Mutating a helical minibinder against a Salmonella Ead/Ea22-like protein

The target was an Ead/Ea22-like family protein from Salmonella enterica, possibly a single domain of it: MKEVKIYTIVSYQLSPPITGESFCTDMVRHSDYAELEAKCAAMVAENAELKSALNDILQPDAAVLERNHRVRALDAMATPATEAHLAEVRAQGVEMFSEKFGGGTLISDMVKEVAKDFAAQLRKGVQS

The starting design was a minibinder of 63 residues: LNYEDFLELASRLGRALVRYIKIMKKKIKEAKDEKEKKKLKKQARREIRIFFRVMFEGAAAFQ

Here is the predicted structure of the unmutated complex.
């Protein structure tokens, strides 16, 4: 499967030895990842510690399935005026998700900036 | 937050994580003593673990 090999390649490329530790992430280094996001959902990190924790977290339950149904229903109701409202809801969702990373750390600040930029693009309705 | 928006956000956040790792590797390499290096490694490992936890929790919402 491509997703397992991508994880291995990323860990290898990001893990030139820094005094013998292996803290490299399993995220792909380059930007060509049309499939990566779906694979992140299906792919468990090959790092044994993260893989175990992610398996526990990714165990599906009924509440997750219910949320997915409601999201799809909202998308189906789009009209020109409703599209502007949905763009704001989408942008707010992006910003709310970014808050789950917390604050006060370098990575959380970087995440917040990325989310703010993406939310601004969603609010304009001009997508690339 | 629909699935296509999440995929695009995840891609952008992945790139930010790569930048974060590069920054932390440089800080660890330039650290003055072994105590500081160990602290930075522990911090980076913890923050990367949290990053993936949040990303996978977000992905689970679309199963």

All structures and binding effects described here were predicted by computation rather than measured.

The binder laid two helices against a largely hydrophobic, helical surface. Its Leu1 and, on the first helix, Phe6, Leu9 and Leu13 covered a patch formed by target Val94, Phe97, Phe101, Val111, Val114 and Phe118. Further along, binder Arg19, Tyr20 and Ile23 met target Leu106, Ile107 and Met110. The second helix brought Phe51, Val54 and Met55 around target Phe101. Binder Asp5 formed a salt bridge with target Arg90, and binder Arg12 hydrogen bonded to target Gln121. Each mutant was made from the current lead, the best design up to that point.

1. Ala16Gly was far inferior to the starting design by the score. Ala16, on the first helix, had only grazed target Ile107, Met110 and Val114, yet the mutant could not be placed reliably on the target. Glycine removes a methyl group and makes the backbone more flexible, so it may have weakened the helix that carried much of the interface.

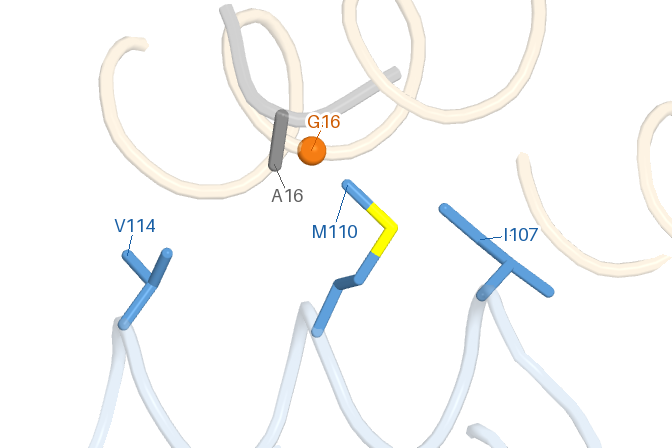
Ala16Gly overlaid on the earlier pose, with the old residue in gray, the new one in orange and target Ile107, Met110 and Val114 in blue. Each close-up shows one of several predicted models, with close polar atoms joined by dashes; only those that persist from model to model count as bonds in the text.

2. Arg49Met, on the second helix, also scored as far inferior. Arg49 had made no consistent contact with the target, so lost contacts did not explain why the binding mode became uncertain. The charged side chain may have served the binder's own structure.

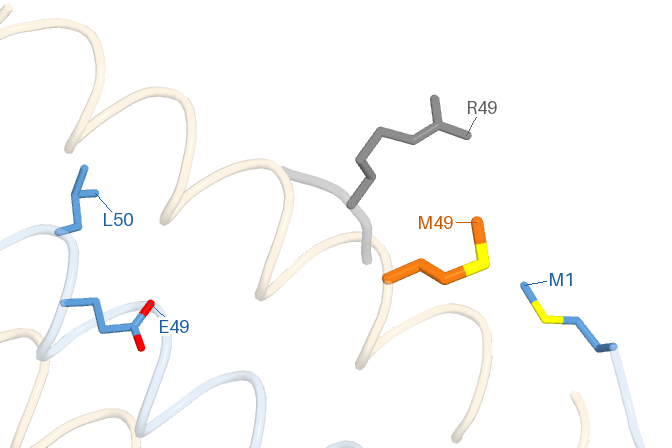
Arg49Met, shown with target Met1, Glu49 and Leu50.

3. Phe6Glu gave a greatly inferior score. Near the start of the first helix, Phe6 had rested against target Phe97, and with glutamate there no dependable complex emerged. The mutation removed an aromatic contact and offered a hydrophobic surface a carboxylate, which was probably costly to withdraw from water.

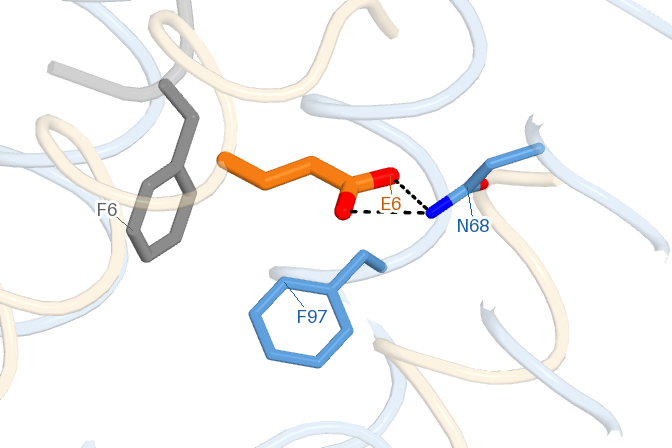
Phe6Glu, shown with target Asn68 and Phe97.

4. The double mutant Asp5Tyr/Tyr20Ile was far inferior by the score. Asp5 had paired with target Arg90 and lain against Phe118 and Leu122, while binder Tyr20 had covered target Leu106, Ile107 and Met110. The mutant had no well-defined placement. Tyrosine cannot form the salt bridge, and isoleucine lacks the reach of an aromatic ring, but the two effects could not be separated.

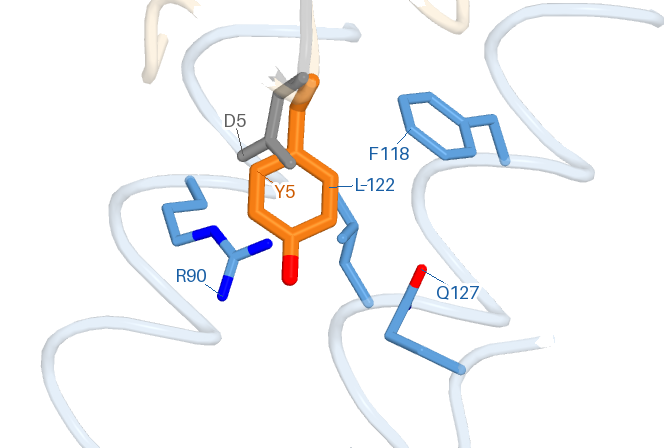
Asp5Tyr overlaid on the earlier pose, with target Arg90, Phe118, Leu122 and Gln127.

5. Gly14Arg was superior by the score and became the current lead. Gly14, on the first helix, had no regular partner, whereas arginine lay against target Lys51. The binder moved, and its Ile48 lost contact with target Phe23. Two neighboring positive charges are an unlikely source of improvement, so a more plausible inference is that replacing glycine steadied the helix.

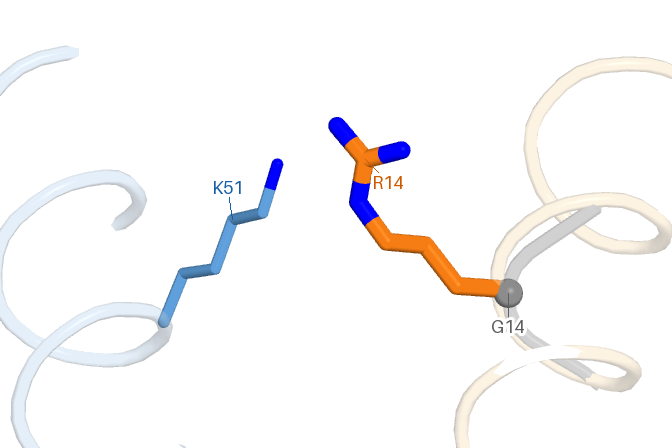
Gly14Arg and target Lys51, with the old binder overlaid on the new pose.

6. Val54Ile scored about level with the current lead and was not kept. Although the binder shifted, both side chains at this second-helix position touched target Phe97, Lys100 and Phe101. The site apparently had room for an extra carbon but offered it no new partner.

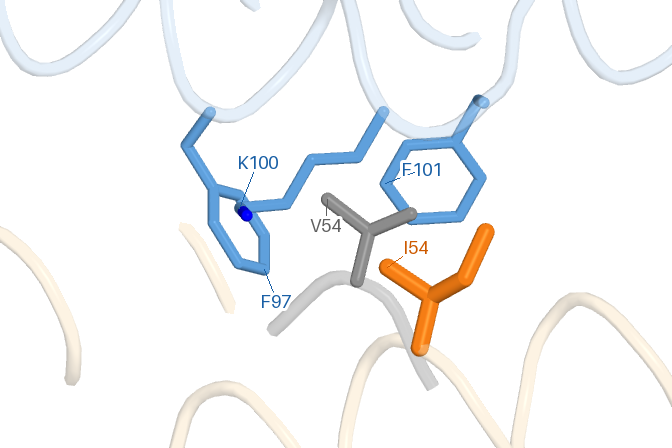
Val54Ile, shown with target Phe97, Lys100 and Phe101.

7. With Ala10Ile, the score was far inferior. Ala10, on the first helix, had brushed target Leu58, and the mutant lacked a convincing binding mode. Isoleucine is bulkier, branches close to the backbone and favors helices less than alanine does, so crowding or a disturbed helix may have been responsible.

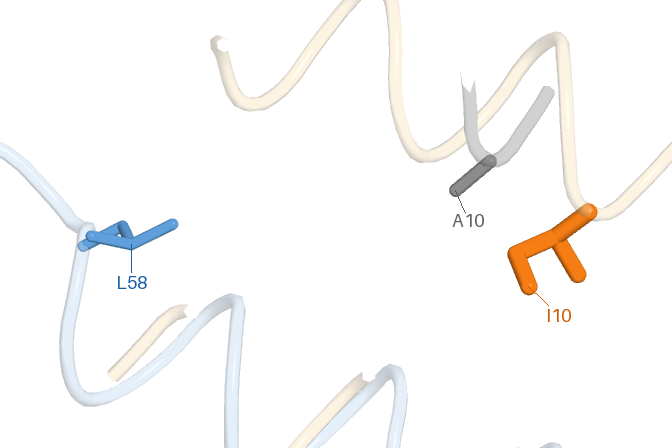
Ala10Ile, shown with target Leu58.

8. Lys41Arg left the score essentially unchanged and was set aside. Lys41, on the second helix, had touched target Glu21 in the starting design but had no lasting contact in the current lead. Arginine found none either, despite some movement of the binder, and it preserved the positive charge.

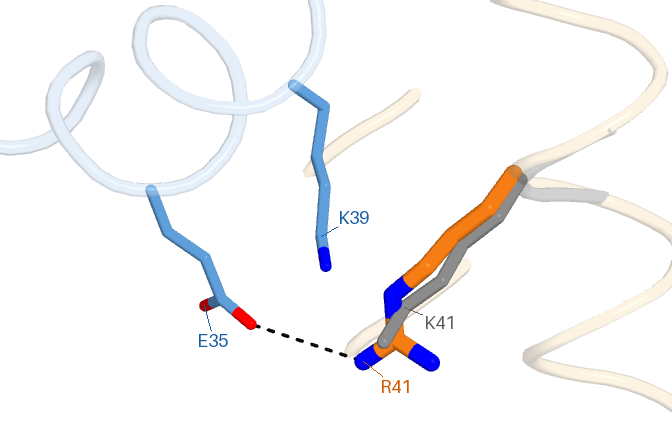
Lys41Arg and target Glu35 and Lys39, with the old binder overlaid on the new pose.

9. Leu13Tyr/Ala16Phe proved far inferior by the score. Leu13 had nestled among target Phe101, Val111 and Val114, and binder Ala16, one turn away, had lightly touched target Ile107, Met110 and Val114. No reliable complex was predicted for the mutant. Two aromatic rings probably overfilled this part of the interface, although either might have done so alone.

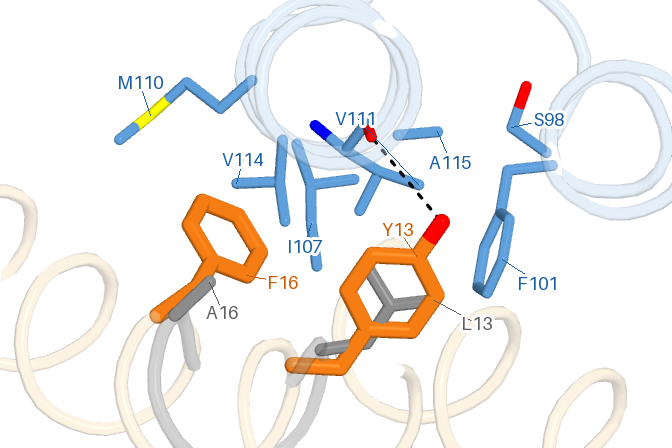
Leu13Tyr/Ala16Phe, shown with target residues including Phe101, Ile107, Met110, Val111 and Val114.

10. Leu1Met earned a superior score and joined Arg14 in the current lead. In the loop at the binder's amino terminus, leucine had contacted target Val94 and Phe97. Methionine kept both and, as the binder resettled, also reached target Gly93. Glycine leaves a shallow hollow on a helix surface, which the longer, flexible side chain may have covered well.

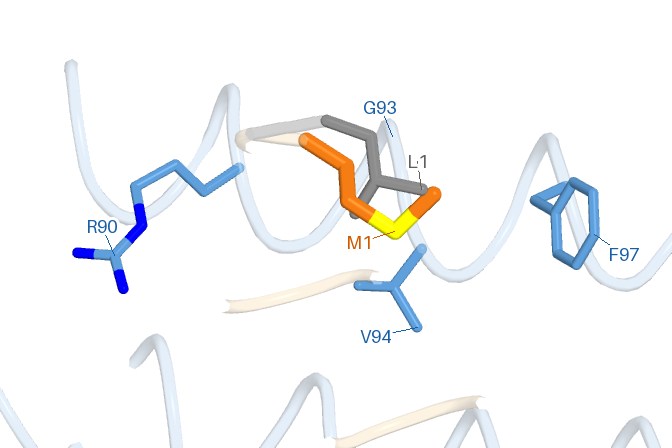
Leu1Met and target Arg90, Gly93, Val94 and Phe97, with the old binder overlaid on the new pose.

11. Tyr3Leu/Val54Ile was comparable to the current lead by the score, and neither mutation was retained. Tyr3, on the first helix, had no persistent contact, and leucine only skimmed target Ile57 in the adjusted complex. Binder Ile54 again met target Phe97, Lys100 and Phe101. Since Val54Ile had been neutral alone, Tyr3Leu probably mattered little too.

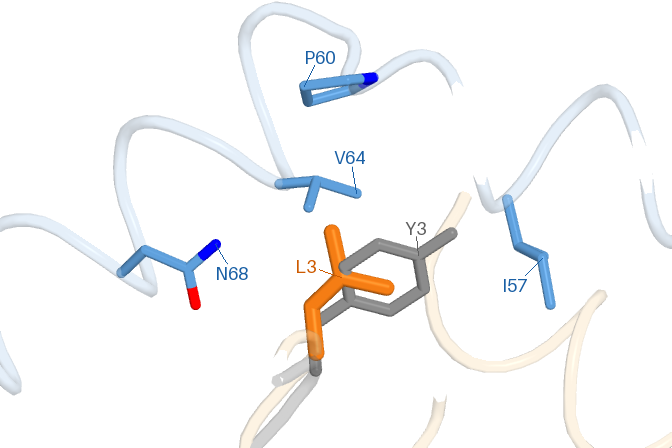
Tyr3Leu and target Ile57, Pro60, Val64 and Asn68, with the old binder overlaid on the new pose.

12. For Leu13Arg/Arg14Lys, the score was far inferior. The mutant could not be positioned with confidence. Binder Arg14 had no stable contact in the current lead, and lysine conserved its charge. The likelier cause was therefore Leu13Arg, which introduced a charge where leucine had met the nonpolar target residues Phe101, Val111 and Val114, though it was not tested alone.

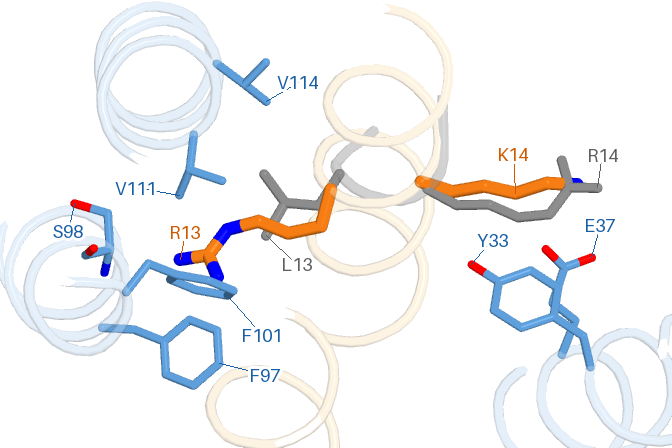
Leu13Arg/Arg14Lys overlaid on the earlier pose, with target residues including Tyr33, Glu37, Phe101, Val111 and Val114.

13. Arg19Tyr made no appreciable difference to the score and was dropped. Arg19, on the first helix, had only glancing contact with target Met110 and Val114 in the current lead. With the binder repositioned, tyrosine sat more fully against Met110. Aromatic rings often pair well with methionine, but here the closer contact brought no predicted advantage.

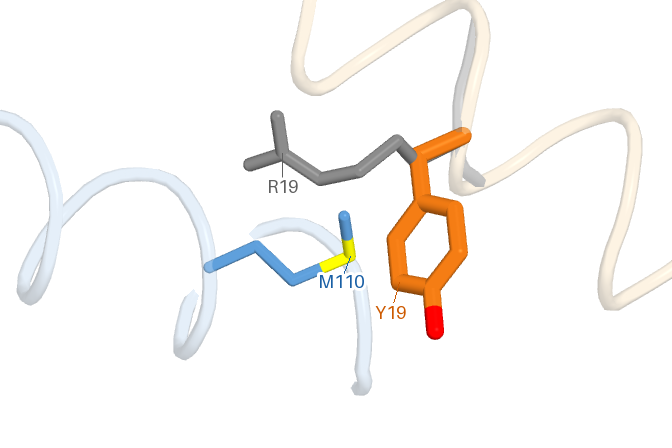
Arg19Tyr and target Met110, with the old binder overlaid on the new pose.

14. Leu9Phe/Arg19Pro was inferior by the score. In a shifted complex, Phe9 kept the leucine's contacts with target Val94, Phe97 and Phe118 and added Val114 and Ala115, while binder Pro19 met target Met110. More contacts thus did not make a better design. Proline lacks the backbone hydrogen-bond donor that a helix needs and may have distorted the first helix, or the larger ring may have crowded its site.

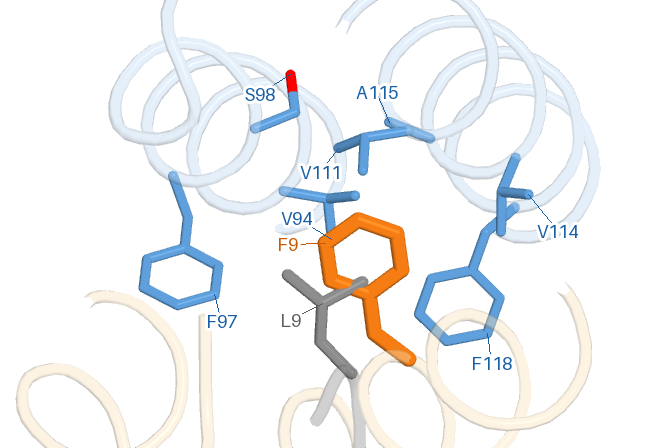
Leu9Phe, shown with target residues including Val94, Phe97, Val114, Ala115 and Phe118.

15. Tyr20Gln roughly matched the current lead's score and was not adopted. Tyrosine had covered target Leu106, Ile107 and Met110; glutamine kept Leu106 and Met110 and hydrogen bonded to the Leu106 backbone. As the binder moved, its Ala16 settled against target Met110 and its Leu17 against Ile107 and Met110, while its Leu13 left target Phe101. These gains and losses appeared to cancel.

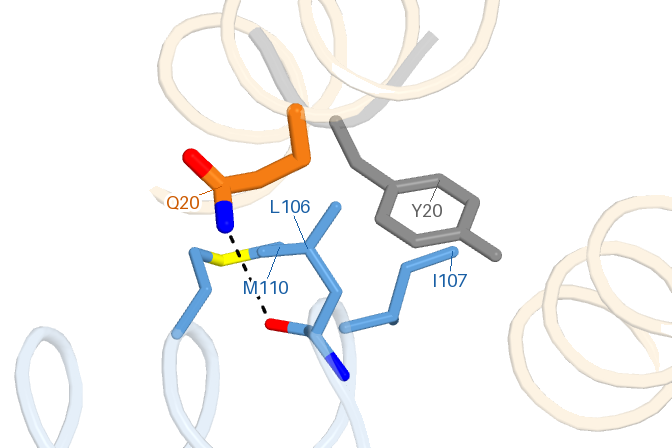
Tyr20Gln and target Leu106, Ile107 and Met110, with the old binder overlaid on the new pose.

16. By the score, Leu13Gly was far inferior. Of the leucine's contacts with target Phe101, Val111 and Val114, only a faint one with Val114 survived. The displaced binder brought its Ile23 onto target Met110 but drew its Asp5 away from target Leu122. This single mutation showed that position 13 mattered in itself, probably because leucine both filled a hydrophobic pocket and supported the helix.

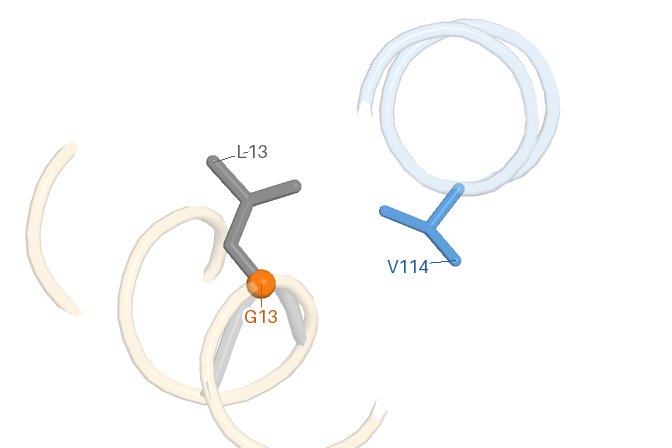
Leu13Gly and target Val114, with the old binder overlaid on the new pose.

17. Arg15Lys/Glu47Gln scored as superior, and both mutations passed into the current lead. Neither residue at position 15, on the first helix, engaged the target consistently. On the second helix, Gln47 lay against target Thr105 and Ile107 as glutamate had, although the binder shifted. A neutral amide may have suited these uncharged neighbors better than a carboxylate, but neither mutation could be credited separately.

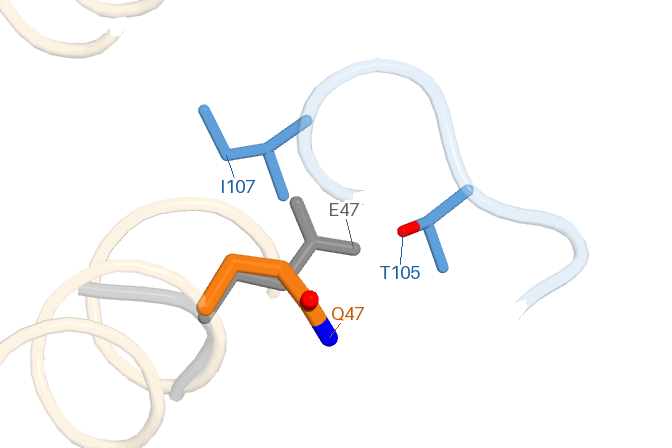
Glu47Gln and target Thr105 and Ile107, with the old binder overlaid on the new pose.

18. Arg49Val/Phe56Met returned an inferior score. Neither original second-helix residue had a regular partner, whereas Val49 met target Glu37 and Cys40, and binder Met56 grazed target Ile57. In the altered placement, binder Tyr3 hydrogen bonded to the backbone of target Asp61, and binder Leu7 and Val18 reached target Pro60 and Lys51, respectively. These additions did not explain the decline. As with Arg49Met, losing the arginine may have harmed the binder itself, though Phe56Met could also have contributed.

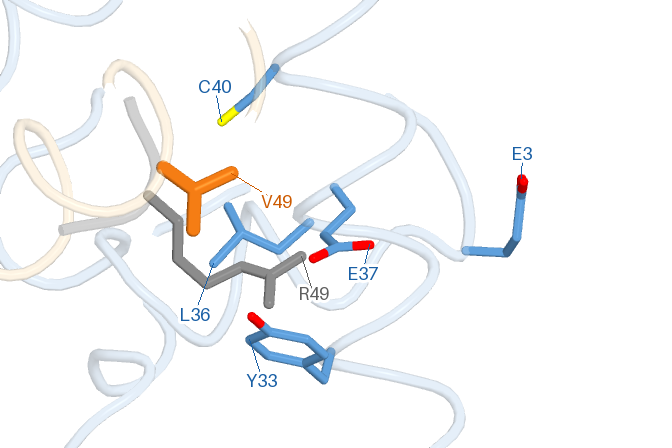
Arg49Val, shown with target Glu3, Tyr33, Leu36, Glu37 and Cys40.

The best design overall was mutant 17, which carried Leu1Met/Gly14Arg/Arg15Lys/Glu47Gln. It was far superior to the starting design by the score, and its interface was predicted with confidence.

Its sequence was: MNYEDFLELASRLRKALVRYIKIMKKKIKEAKDEKEKKKLKKQARRQIRIFFRVMFEGAAAFQ

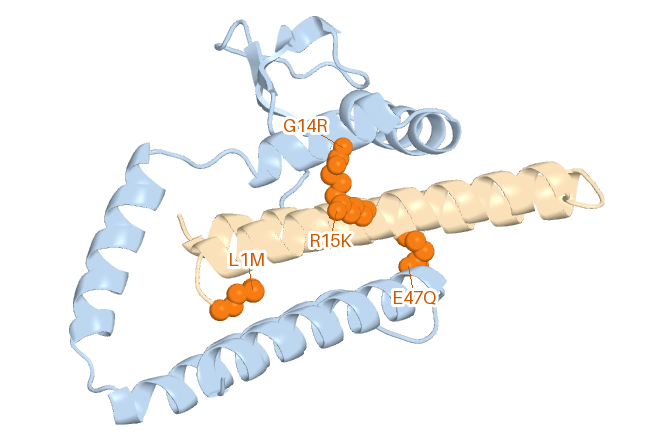
The final complex, with the target in pale blue, the binder in pale orange and the side chains that differ from the start as orange spheres.

For this target, the predictions favored well-fitted hydrophobic side chains on intact helices. Binder Phe6, Leu9 and Leu13, together with Phe51, Val54 and Met55, carried the central interface over target Val94, Phe97, Phe101, Val111, Val114 and Phe118. Phenylalanine was preferred to glutamate at position 6, every mutant that replaced Leu13 fared badly, and position 54 accepted valine or isoleucine. Alanine remained the best choice tried at positions 10 and 16.

Around this core, the predictions favored methionine at binder position 1, reaching target Gly93, and arginine over glycine at position 14. Lys15 and Gln47 were favored as a pair. The best design also kept binder Asp5 paired with target Arg90 and binder Arg12 with target Gln121. Near target Leu106 and Met110 there was more latitude, with binder Tyr19 or Gln20 each tolerated.

The predictions argued against charge in the hydrophobic core, glycine at binder positions 13 and 16, added bulk at position 10 and hydrophobic replacements for Arg49. Less certainly, since the evidence came from double mutants, they discouraged aromatic rings at positions 5, 9, 13 and 16, proline at 19 and isoleucine at 20. Extra contacts alone did not ensure better predicted binding.